A tryptophan on a helix, with its broad aromatic side chain, is the most distinctive residue of the site considered here, on a TIR domain-containing protein from Enterobacteriaceae.

Target sequence: MARDLNIFISHSWGSHDELLRLRNLLNARPYFRAEFSEVSKDIPINSVNADYIKRVLGEKIRNSNVLLAIAGIYASHSTWMEWEMDTAIRHGVPVIGVIPHGASRVSQVVANRSVEQVRWSTESIVDAIRRRAK

The starting design is a 70-residue minibinder: SREEERRRELRRLRQEMDQLFMIKSLLWLQLEVAEKEGDREEIERLNRQLRVLSRRFFKKGEEYERVKAQ

The two are predicted to dock like this:
Amino acid sequence: MARDLNIFISHSWGSHDELLRLRNLLNARPYFRAEFSEVSKDIPINSVNADYIKRVLGEKIRNSNVLLAIAGIYASHSTWMEWEMDTAIRHGVPVIGVIPHGASRVSQVVANRSVEQVRWSTESIVDAIRRRAK
Amino acid sequence: SREEERRRELRRLRQEMDQLFMIKSLLWLQLEVAEKEGDREEIERLNRQLRVLSRRFFKKGEEYERVKAQ
């Protein structure tokens, strides 16, 4: 029985277009459902706060089969990414670290939380997801 | 003192990064809605905003590291 793989992408990388391209390449694969989050259209943006965002993202992470963490050394200061990875770990969602394009390694906070680190290569990322997704 | 000024600057940069991350997260959520609805104009608008915010967030991270290393 084939199963769908829900992939949550956590990032602090500065190239939005590269991230969007990665998501689209992953979603071109059978059974891959890569997304960043889910939104209710009824919620006014002016009333949204950090607690609401954490609740929404937390539900999305909890329902994911794997979390991709894409962060070079500069991302060590993103408390949001750290919280996302810790949330994944609390819910048994494996974290895969992805070395950003042009970098030589992931940040220490990603390295300490991930079960595997891979290069910025669609095939390497796909293979790691298939190996590690719960 | 110089050290107090440095610590104050690091706190300011951290607060700015957290605010940018929160706004980026909200815009990502809106982008998913626009994609599900097929609203091409909204998709383009949100991607433009996200490009700017992603660059600002990354640049703030670089500045944080420079100030921390002083």

Nothing here is measured in a lab: every structure and outcome is a computed prediction. Each mutant is built from, and compared with, the best design so far, called the template.

## W28T and E65L

The edits replace W28 on binder helix 1 and E65 on helix 2, in a starting design with no reliable pose. For this binder, the pair is predicted to be roughly binding-neutral. The mutant is not reliably placed either, so contacts explain nothing, and the template stays.

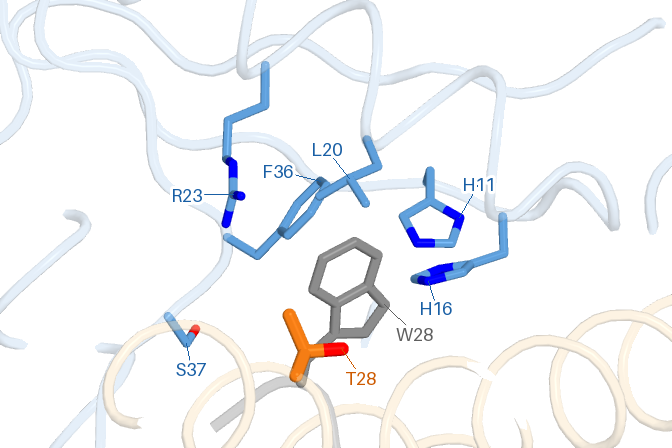
W28T is shown with the old side chain gray, the new one orange, and target H11, H16, L20, R23, F36 and S37 blue. In every panel, a dashed line is a polar contact in that particular model; a bond that most other predictions lack is treated as absent in the text.

## M22R

This edit puts a charge on helix 1 in place of M22, whose partners are unknown. The mutation compromises predicted affinity and is dropped. Neither pose is certain enough to suggest why.

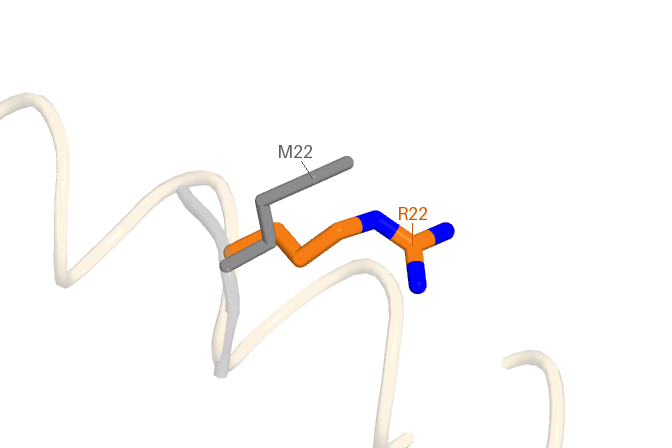
M22R is shown with the old binder laid onto the new pose and no target residue close enough to draw.

## R14Q and F58M

Helix 1 loses a charge at R14 and helix 2 a ring at F58, neither with known contacts. Introducing both greatly increases predicted affinity, and the mutant becomes the template. The binder now has a credible pose: Q14 hydrogen-bonds to the backbone of target H77 and rests against T79, while M58 lies on target G14. Smaller or more flexible side chains may let the helices settle, but neither edit can be credited alone.

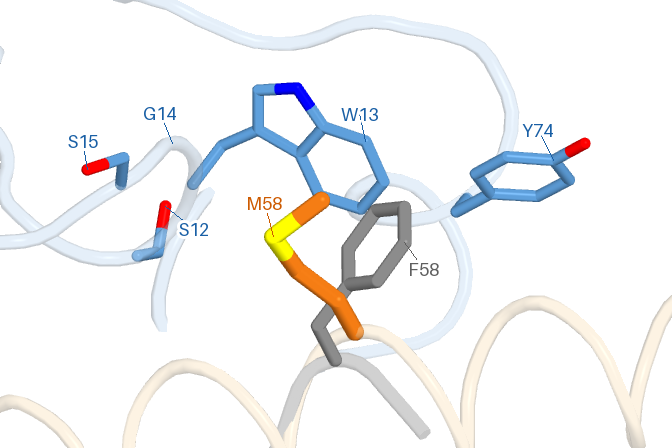
F58M is shown with target S12, W13, G14, S15 and Y74.

## M22F and E35Q

On helix 1, M22 touches target A50 and W80, and E35 forms a salt bridge with target R23. Predicted affinity falls below that of the template, which stays. F22 adds contacts with target V48, N49 and I53, Q35 only hydrogen-bonds to R23, and binder F21 leaves target L57. The bulkier ring may displace its neighbor, or the lost charge may matter.

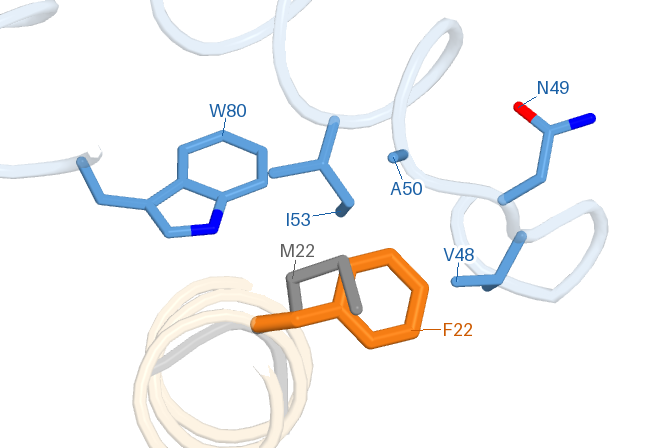
M22F is shown with target V48, N49, A50, I53 and W80.

## E35D and E62S

These edits shorten binder E35, the partner of target R23, and helix 2 residue E62, which leans on target Y74. The pair is predicted to hinder binding severely and is discarded. The pose becomes unreliable, and this mutant alone cannot say which edit is responsible.

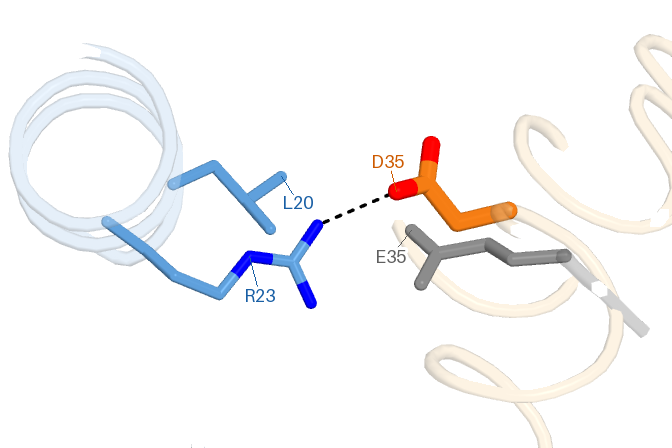
E35D is shown with target L20 and R23.

## K68M

K68, near the end of helix 2, only grazes target H77. The mutation boosts predicted affinity and is carried forward. M68 is just as peripheral, while binder M17 gains target S78 and binder Q30 loses its packing against target I45. A small shift in seating is possible, but the local contacts do not explain the gain.

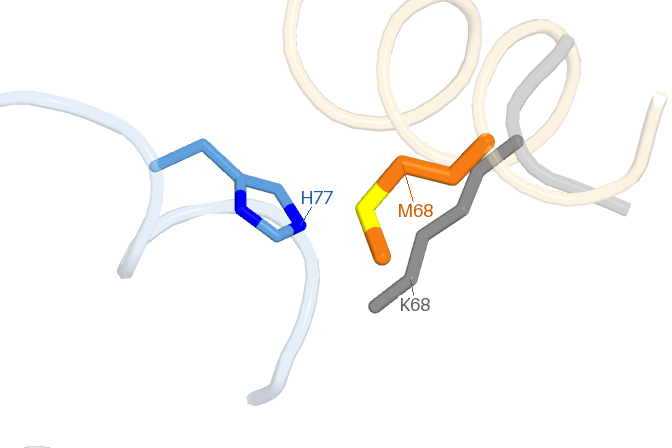
K68M is shown with target H77.

## M17I and Q30L

On helix 1, M17 lies against target H77 and S78, and Q30 brushes target I43 and I45. Introducing the pair sharply decreases predicted affinity, so neither is kept. I17 retains both partners and L30 meets I45, but binder F21, F57 and E65 lose their packing against target L57, S78 and H77, respectively. Branching at position 17 or a new fit at 30 may unseat both helices.

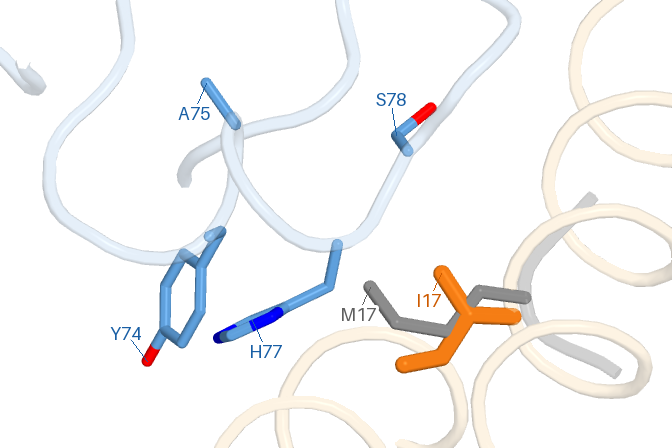
M17I is shown with target Y74, A75, H77 and S78.

## V33L and N47S

V33 on helix 1 touches target K41, and N47 on helix 2 hydrogen-bonds to target H16. Predicted affinity drops far below the template's, and the mutant is set aside. L33 still meets K41, whereas S47 scarcely reaches H16. The lost hydrogen bond is a plausible cause, though the larger leucine may contribute.

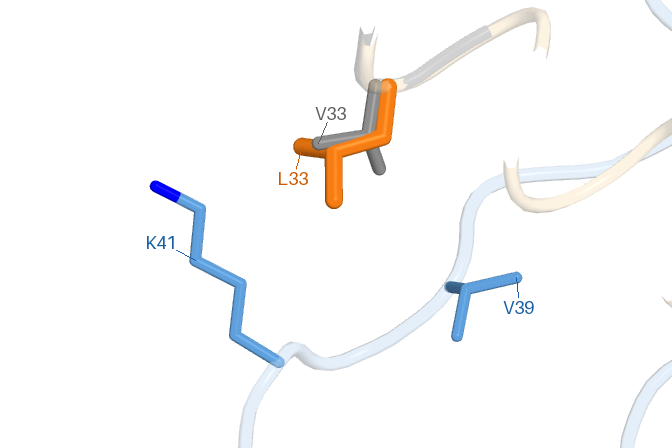
V33L is shown with target V39 and K41.

## Q14K and S25A

On helix 1, Q14 engages target T79 and the H77 backbone, and S25 touches target I53. For this binder, the edits are about neutral for predicted binding, and the template stays. K14 and A25 preserve those contacts, which probably explains the tolerance.

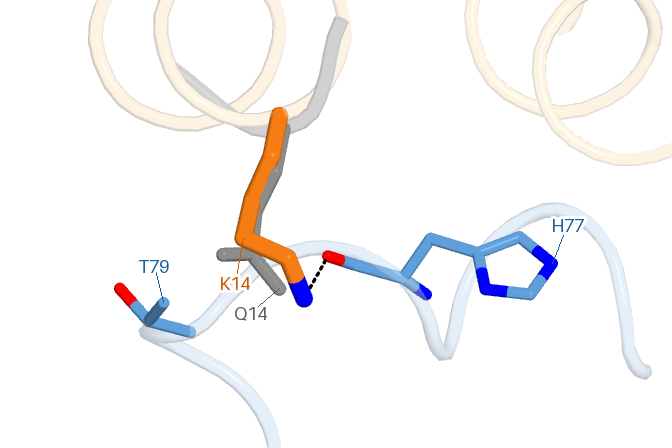
Q14K is shown with target H77 and T79.

## E16Q and S25V

Also on helix 1, E16 has no consistent partner, while S25 sits against target I53. The double mutation boosts predicted affinity and becomes the template. Q16 remains unengaged, but V25 reaches target I53 and L57. Binder L26 gains target Y52 and I53, while binder V33 leaves target K41. Better filling of a nonpolar patch is the likely reason, though removing the charge at 16 may help.

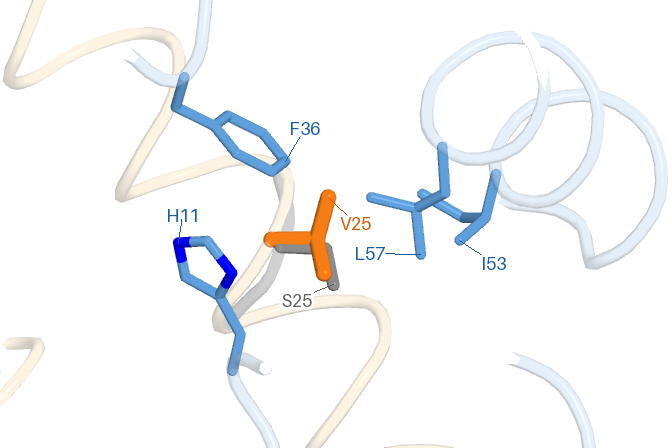
S25V is shown with target H11, F36, I53 and L57.

## E35D

Binder E35, paired with target R23, is now shortened on its own. Introducing E35D leaves predicted affinity essentially unchanged, and the template keeps glutamate. D35 holds the salt bridge, while binder V33 gains target V39 and binder E32 loses its bond to the target S37 backbone. Either acid seems adequate, which casts suspicion on E62S in the earlier pair, although the template has since changed.

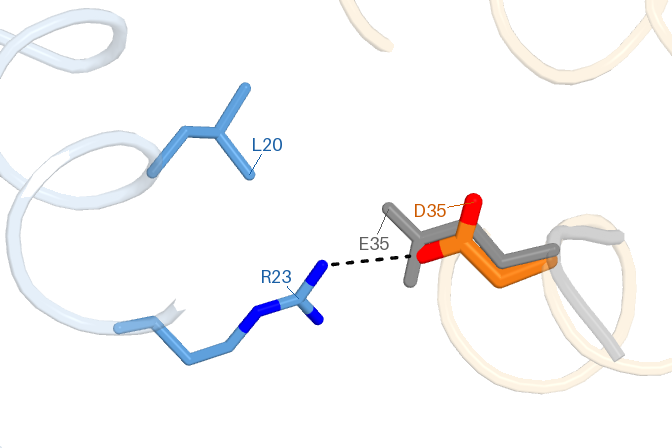
E35D is shown beside target L20 and R23.

## M17K and E32K

On helix 1, M17 touches target A75, H77 and S78. Binder E32 forms a salt bridge with target R23, rests on target E35 and F36, and hydrogen-bonds to the F36 and S37 backbone. Predicted affinity is greatly diminished, and the edits are dropped. K17 hardly reaches H77, K32 puts a positive charge beside R23, and binder D18 loses its bonds to target S78 and T79. Repulsion and lost packing could both contribute.

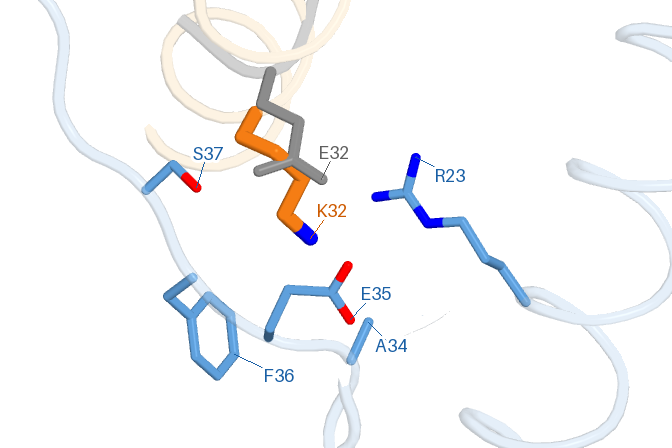
E32K is shown with target R23, A34, E35, F36 and S37.

## E65I

E65 on helix 2 lies against target I73, Y74 and H77, hydrogen-bonding to the histidine. For this binder, E65I is predicted to hinder binding and is not kept. I65 retains only I73 and Y74. Binder M68 picks up H77, but binder L26 loses target Y52 and I53, and binder E62 loses Y74. The polar link to H77 appears to help seat the binder.

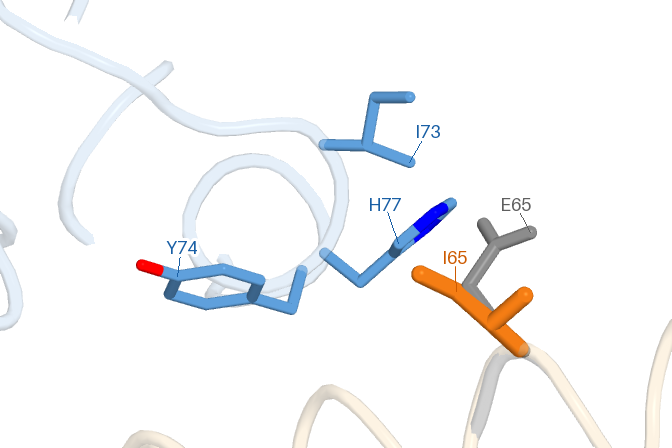
E65I is shown with target I73, Y74 and H77.

## F21Y

F21 on helix 1 nestles among target H11, L57, W80 and E84. The mutation spares predicted affinity, and the template stays. Y21 keeps H11 and W80, adds target S12 and hydrogen-bonds to E84, but gives up L57. The new bond may offset the lost nonpolar contact.

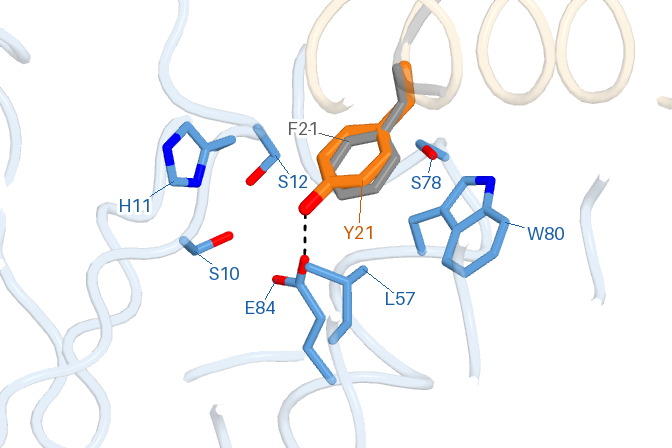
F21Y is shown with target S10, H11, S12, L57, S78, W80 and E84.

## K24H and W28Y

On helix 1, K24 skims target H11, S12 and W13, while W28 spans target H11, H16, L19, L20, R23 and F36. Introducing both edits decreases predicted affinity, so neither is retained. H24 settles against H11 and W13, and Y28 hydrogen-bonds to H16 but no longer reaches L19, L20 or R23. The smaller ring probably covers too little, though H24 may share the blame.

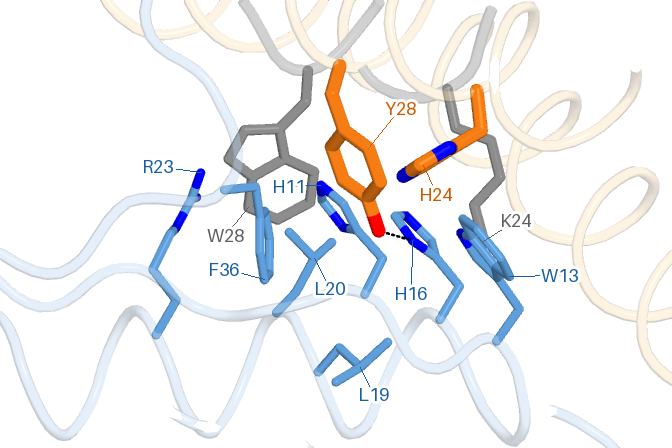
W28Y and K24H are shown with target H11, W13, H16, L19, L20, R23 and F36.

## F21K

Lysine replaces the binder ring that sits among target H11, L57, W80 and E84. Predicted affinity falls steeply, and the template stays. K21 still touches W80, forms a salt bridge with E84 and hydrogen-bonds to target S12, but loses H11 and L57. Binder L26 also leaves target Y52 and I53. Since tyrosine is tolerated, the pocket seems to value a ring over a charge pair.

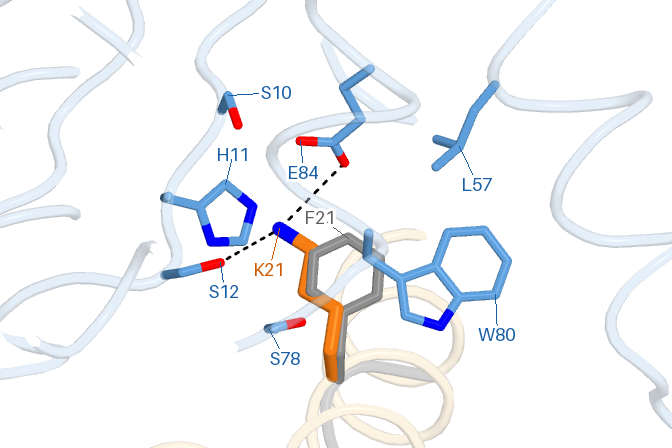
F21K is shown with target S10, H11, S12, L57, S78, W80 and E84.

## What the target wants

The best design carries R14Q, E16Q, S25V, F58M and K68M, and has a confidently modelled interface and far better predicted binding than the start: SREEERRRELRRLQQQMDQLFMIKVLLWLQLEVAEKEGDREEIERLNRQLRVLSRRFMKKGEEYERVMAQ

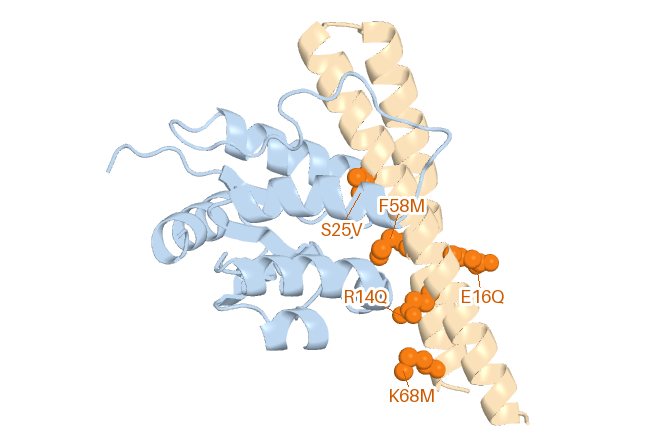
The final complex is shown with the target pale blue, the binder pale orange and the side chains that differ from the start as orange spheres.

The predictions favor a nonpolar face on binder helix 1. The clearest preference is for phenylalanine or tyrosine at 21, against target W80. Paired edits suggest, less firmly, methionine at 17 and 22, valine at 25 against target I53 and L57, and tryptophan at 28 reaching target L19 and L20.

Polar contacts flank this face. Binder D18 bonds to target S78 and T79, and glutamine or lysine at 14 reaches the target H77 backbone. Binder E32 and either acid at 35 pair with target R23. On helix 2, the predictions favor E65 bonding to target H77 and methionine at 68. Binder N47, M58 and E62, which meet target H16, G14 and Y74 respectively, also look useful, though none is tested alone.

The predictions argue against lysine at 21 and isoleucine at 65 and, more tentatively, against positive charge at 17, 22 or 32 and shortening 47 or 62. In these models, a new hydrogen bond or salt bridge is no assurance of a gain when it costs nonpolar packing.